Target, a MIP18 family-like domain-containing protein from Sulfolobaceae: MGEDLDLIEALSHVIEPESGVPAVKLGLLRIERSEKLRIIYTPPSPFVPPILVIKVAMDIARRIQGAEVIVERYFLGKEINERIKRLGNNGSI

Starting design, a 66-residue minibinder: SLPAAERKLSSLIEQALAFFIEVLGQAGGRTKEEQLGEPRVRSEFERLYRELNEALRERAEARRRN

Computed backbone of the complex, before any changes:
């Protein structure tokens, strides 16, 4: 219960770069707690430039240690997710 | 070709990830706005922005030819 409030607070610093509004406020982030903590990011449209999607995903990964970051509903999502997972596994993030 | 376009995209995604690791990992407590205000950092961001968009267009064109 209090852990979700701490998590939401940490995520409130993740800004959607085209609007300048926190991604949490835009409803772009989902938190899933199953076997591990997953933060799921859905870009606001499929036309967001890839570097901005990567920026948001990296912002999440750096702020929420130990969480798996999943980009959904984006045509480069699989490629981004795979590489972030690899970097997290080898300690680069 | 499609394989060449895919390799270019993959390379650029890796470059973008490395860029953000370096920018976000810098010591000294600087904000992202302060870091992106540096001309060298901003120039690299703008290059990646442009080249990723171009690589996407190249992949889309290669897919239409198949």
């Amino acid at each position: 219960m209090g852990e979700d409030l701490d998590l939401i607070e940490a995520l409130s610093h993740v800004i959607e770069p085209e609007s300048g509004v926190p991604a949490v406020k835009l409803g772009l982030l989902r938190i899933e707690r199953s076997e591990k903590l997953r933060i799921i990011y859905t870009p606001p449209s499929p036309f967001v430039p890839p570097i901005l999607v990567i920026k948001v995903a990296m912002d999440i990964a750096r702020r929420i240690q130990g969480a798996e970051v999943i980009v959904e509903r984006y045509f480069l999502g699989k490629e981004i997710n795979e590489r972030i997972k690899r970097l997290g596994n080898n300690g680069s993030i | 070709s499609l394989p060449a376009a895919e390799r270019k995209l993959s390379s650029l995604i890796e470059q973008a990830l490395a860029f953000f690791i370096e920018v976000l990992g810098q010591a000294g407590g600087r904000t992202k706005e302060e870091q992106l205000g540096e001309p060298r950092v901003r120039s690299e961001f703008e290059r990646l922005y442009r080249e990723l968009n171009e690589a996407l267009r190249e992949r889309a064109e290669a897919r239409r030819r198949n």

The site spanned two helical stretches of the target and the adjoining loops. Its nonpolar surface included P49, P50, I51, I54, M58, F75, L76, I84 and L87, with the charged K55, D59, R62, E79 and R83 alongside. Binder helix 1 lay against both stretches, helix 2 reached target K55 and D59, and helix 3 covered the area around target I51 and L76. All structures and binding outcomes here are predictions, with no experimental measurements behind them. Each round made one replacement in the parent sequence, meaning the best design up to that point.

Round 1 tried L9->Y, and predicted binding went down. In helix 1, the leucine had rested against target L76. Tyrosine kept that contact and reached target E79, but binder I13 lost target L76, while binder A16 and L17 lost target I54. The larger ring may have kept the rest of the helix from seating closely.

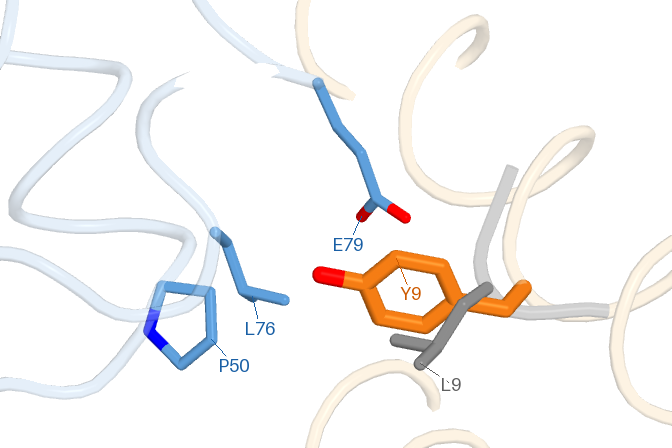
Binder L9->Y with target P50, L76 and E79, showing the old side chain in gray, the new one in orange and target residues in blue. These views use one predicted model apiece and draw its polar contacts as dashes; the discussion ignores those that don't recur across predictions.

For the binder carrying L24->M in round 2, modelled association was strongly disfavored relative to the parent sequence. L24, in helix 1, had touched target M58 and made a backbone hydrogen bond to target R62. The methionine variant could not be placed reliably, so no new contacts were available to explain the loss.

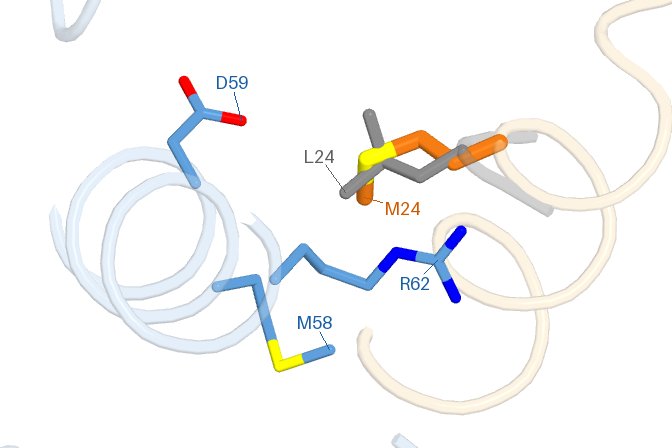
Binder L24->M laid onto the parent's pose, with target M58, D59 and R62.

With F20->E in round 3, the binder was predicted to rank far below the parent sequence. The phenylalanine had extended from helix 1 to target I51, I54, K55 and M58. Glutamate lost both isoleucines and came near the like charge of target D59, and binder A16 parted from target I54. A new salt bridge and backbone hydrogen bond to target R62 apparently could not make up for the missing nonpolar packing.

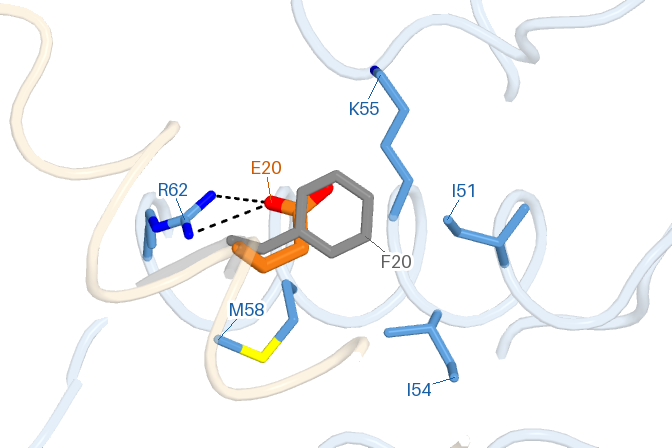
Binder F20->E with target I51, I54, K55, M58 and R62.

In round 4, I21->K, placed in the parent sequence, shifted computed binding sharply for the worse. The helix 1 isoleucine had leaned on target L87, whereas the lysine variant gave no dependable binding arrangement. A charge beside that nonpolar surface was a plausible cause.

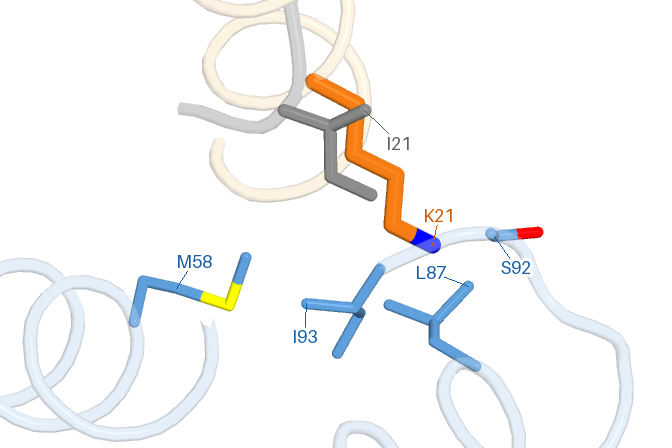
Binder I21->K laid onto the parent's pose, with target M58, L87, S92 and I93.

On the round 5 prediction, F20->Q would make binding much weaker. The variant's position on the target was too uncertain to assign contacts. Since neutral glutamine fared badly as glutamate had, the shared problem was probably removal of the large nonpolar ring from target I51 and I54, more than charge alone.

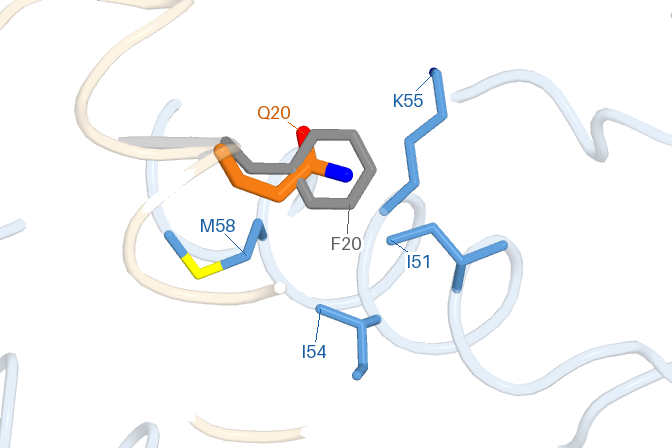
Binder F20->Q with target I51, I54, K55 and M58.

Round 6 introduced L17->F, and predicted binding went up. From the middle of helix 1, leucine had bridged both target helices through I54, M58, R83, I84 and L87. Phenylalanine retained all of these and added target I80, although binder A16 lost target I54. The ring seemed to fill the space between the helices more completely. F17 was carried forward.

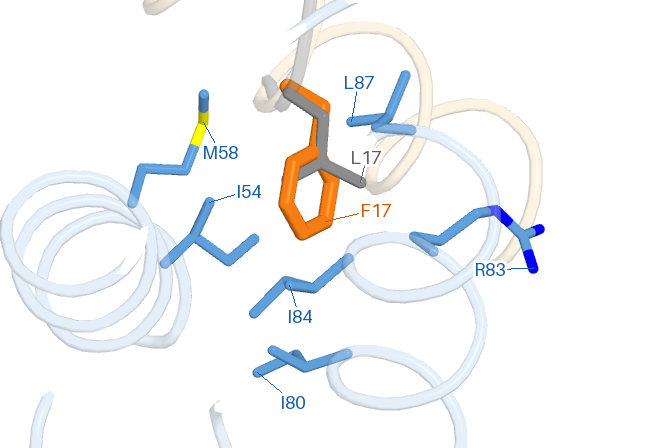
Binder L17->F with target I54, M58, I80, R83, I84 and L87.

For the binder carrying E14->K in round 7, modelled association was on par with the parent sequence. In that parent, the helix 1 glutamate lay against target R83 and formed salt bridges with target R83 and R86. Lysine kept only the packing, and binder S10 lost its hydrogen bond to target R83, while binder K32 regained a salt bridge to target D59. The contacts did not clearly explain why reversing the charge was tolerated.

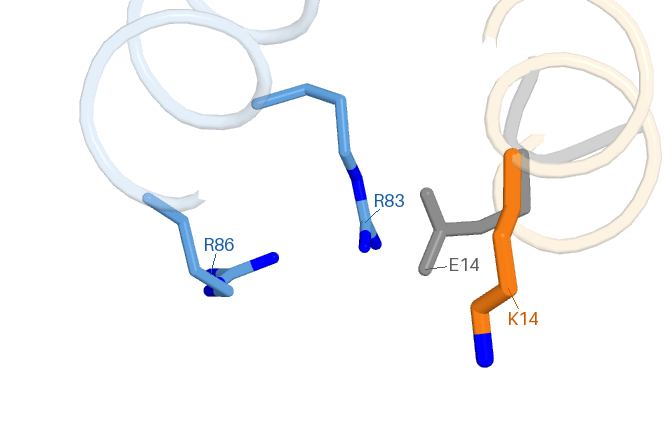
Binder E14->K with target R83 and R86.

With R40->A in round 8, the binder was expected to rank alongside the parent sequence. Neither residue at this helix 3 position made a lasting contact with the target, consistent with a side chain outside the interface. R40 was retained.

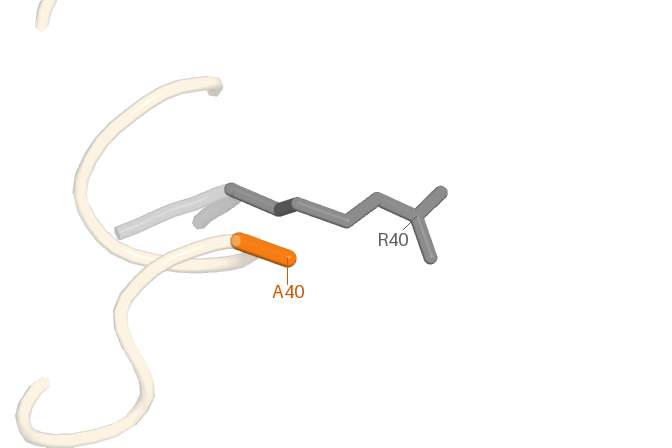
Binder R40->A, with no target residue near enough to be drawn.

In round 9, Y49->S left computed binding about where it was. The helix 3 tyrosine had covered target P49 and I51, while serine only grazed I51. The ring seemed dispensable, perhaps because other helix 3 side chains also covered target I51. The parent sequence kept Y49.

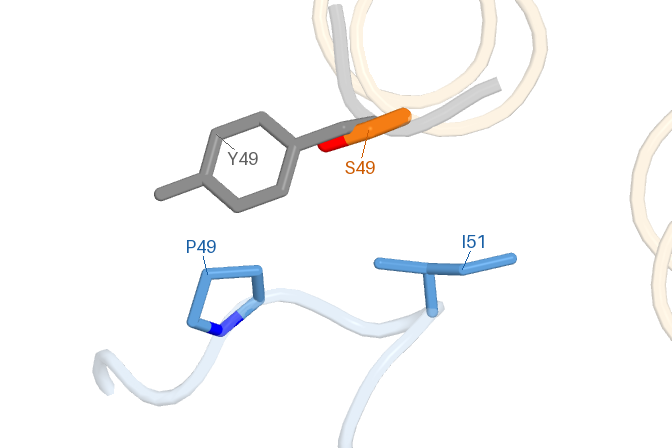
Binder Y49->S with target P49 and I51.

On the round 10 prediction, E14->D would make binding stronger. Aspartate preserved the salt bridges to target R83 and R86 but gave up glutamate's packing against R83. Being shorter by a methylene group, it may have paired with the arginines at a smaller cost in flexibility, though the contacts alone did not establish a cause. D14 joined F17 in the parent sequence.

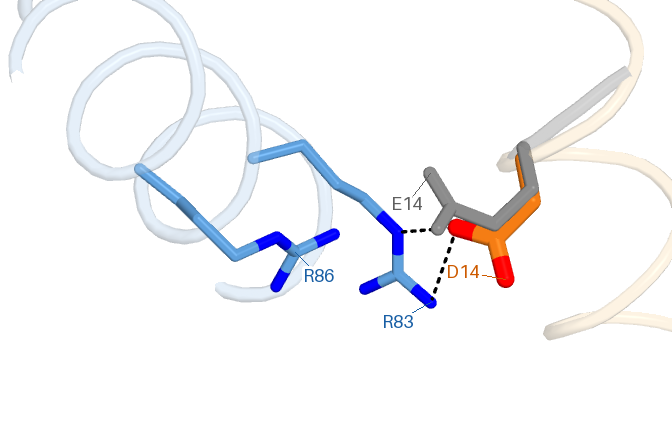
Binder E14->D with target R83 and R86.

Round 11 tried F17->D, and predicted binding fell steeply. The binder adopted a different pose. Where phenylalanine had sat among target I54, M58, I80, R83, I84 and L87, aspartate lay against target P49 and I51 and hydrogen-bonded to the I51 backbone. Burying a small, charged group in the original nonpolar pocket was probably too costly.

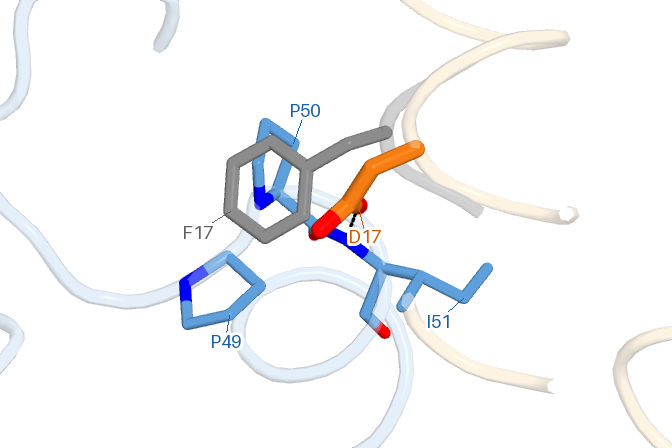
Binder F17->D with target P49, P50 and I51, the old binder laid onto the new pose.

For the binder carrying K32->F in round 12, modelled association was favored over the parent sequence. The helix 2 lysine had formed a salt bridge with target D59 but also sat close to the positive target K55. Phenylalanine gave up the bridge and rested on K55. Relief of charge repulsion, together with a ring against the hydrocarbon part of that lysine, may have outweighed the lost pairing. F32 was carried forward.

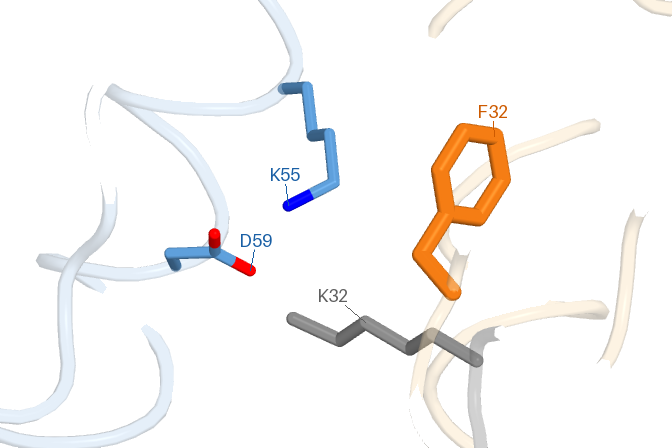
Binder K32->F with target K55 and D59.

With L24->A in round 13, the binder was predicted to rank above the parent sequence. By this stage the leucine lay against target R62, and alanine did the same, while binder L56 lost target P50. These contacts did not explain the gain. Alanine's small size or its preference for helices might have helped, which would be compatible with the poor result for long, flexible methionine in an earlier parent. A24 entered the parent sequence.

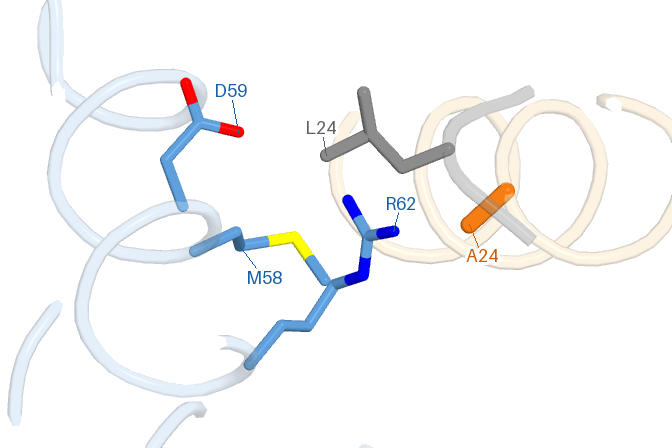
Binder L24->A with target M58, D59 and R62.

In round 14, L56->M, placed in the parent sequence, left computed binding essentially unchanged. The helix 3 leucine had touched the target loop residues F75 and L76, and methionine added target P50. Elsewhere, binder N53 reached target P49, but binder I13 lost target L76. The gains and the loss may have offset each other, and L56 stayed.

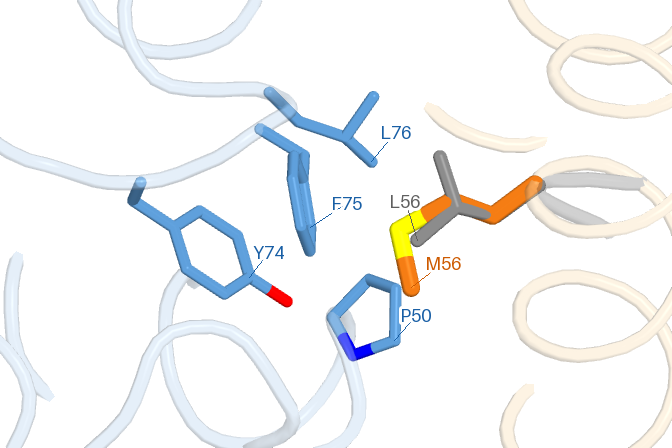
Binder L56->M with target P50, Y74, F75 and L76.

On the round 15 prediction, L52->K in the binder would make binding much weaker. This helix 3 leucine had covered target P50 and I51, whereas lysine held only P50. Binder L56 also lost target L76, and binder R59 lost its salt bridge to target E79. A charge on this nonpolar patch appeared to loosen contacts farther along the helix.

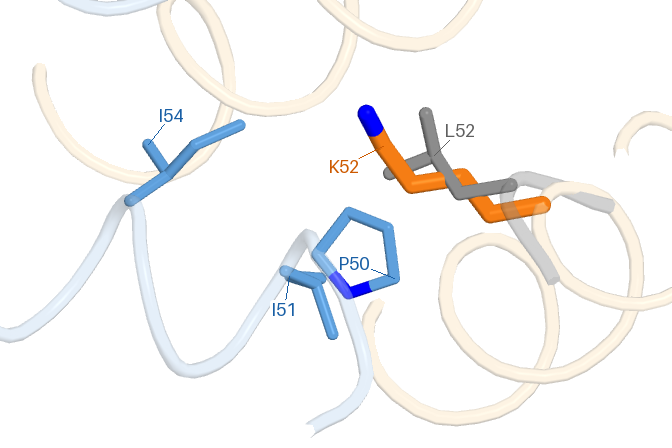
Binder L52->K with target P50, I51 and I54.

Round 16 introduced L56->W, and predicted binding stayed put. Tryptophan kept target F75 and L76 and spread onto target F47, P50 and Y74, while binder I13 again lost target L76. As with methionine, a broader footprint brought no evident advantage, and the replacement was not kept.

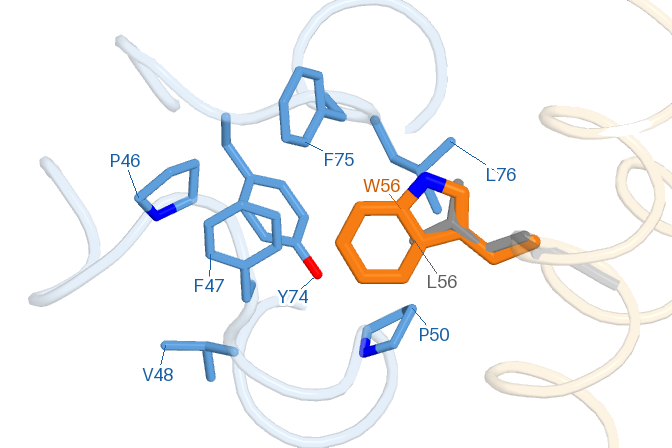
Binder L56->W with target P46, F47, V48, P50, Y74, F75 and L76.

For the binder carrying A24->E in round 17, modelled association was level with the parent sequence. Glutamate maintained the contact with target R62 and added a salt bridge to it. The cost of desolvating and ordering the longer, charged side chain may have cancelled that attraction. A24 remained.

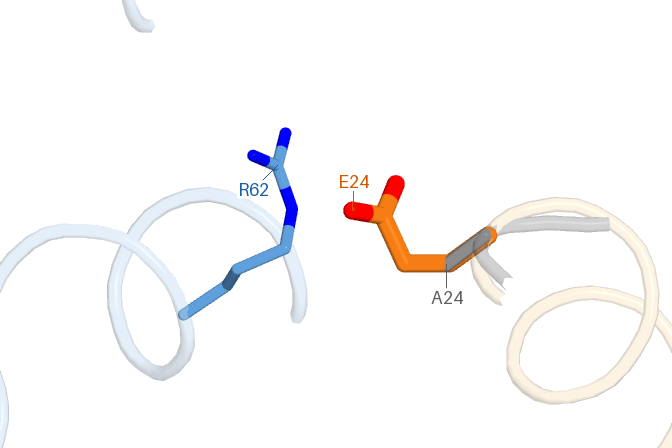
Binder A24->E with target R62.

With L56->A in round 18, the binder was expected to rank alongside the parent sequence. Alanine still touched target F75 but no longer reached target L76. Taken with methionine and tryptophan, this suggested that side-chain size at binder position 56 mattered little. The leucine was retained.

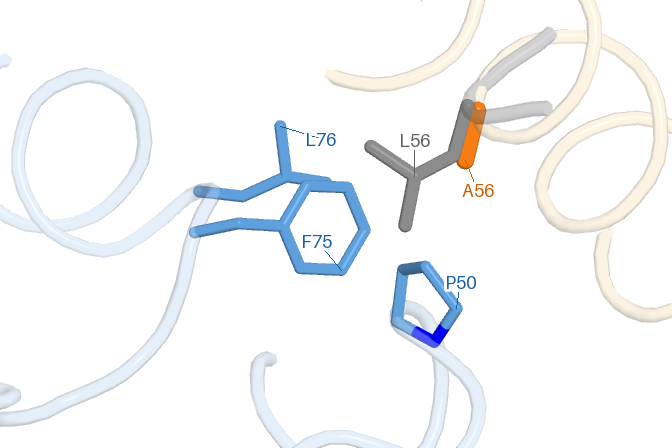
Binder L56->A with target P50, F75 and L76.

The best design overall was the parent sequence established in round 13, carrying E14->D, L17->F, L24->A and K32->F. It ranked far above the starting design in predicted binding, and its interface was modelled with confidence.

Final design: SLPAAERKLSSLIDQAFAFFIEVAGQAGGRTFEEQLGEPRVRSEFERLYRELNEALRERAEARRRN

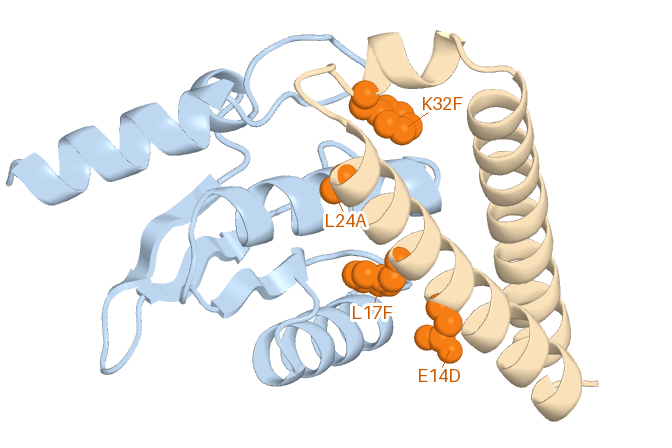
The whole final complex, with the target in pale blue, the binder in pale orange and the side chains that differ from the start as orange spheres.

Against this target, the predictions favored a nonpolar core built on binder positions 17, 20, 21 and 52. Phenylalanine at 17 spanned the two target helices and did better than leucine. Phenylalanine at 20 covered target I51, I54, K55 and M58, isoleucine at 21 met target M58 and L87, and leucine at 52 covered target P50 and I51. Every charged or polar replacement tried at these positions caused a large predicted loss, making such changes the main thing to avoid.

Around that core, the predictions favored a short acidic side chain at binder position 14 facing target R83 and R86, phenylalanine over lysine at 32 beside target K55, and alanine or glutamate at 24 beside target R62. They disfavored methionine at 24 and tyrosine in place of leucine at 9, both tried in the starting design. Binder positions 40, 49 and 56 tolerated the replacements tried, and added contacts at 56 brought no predicted gain in binding.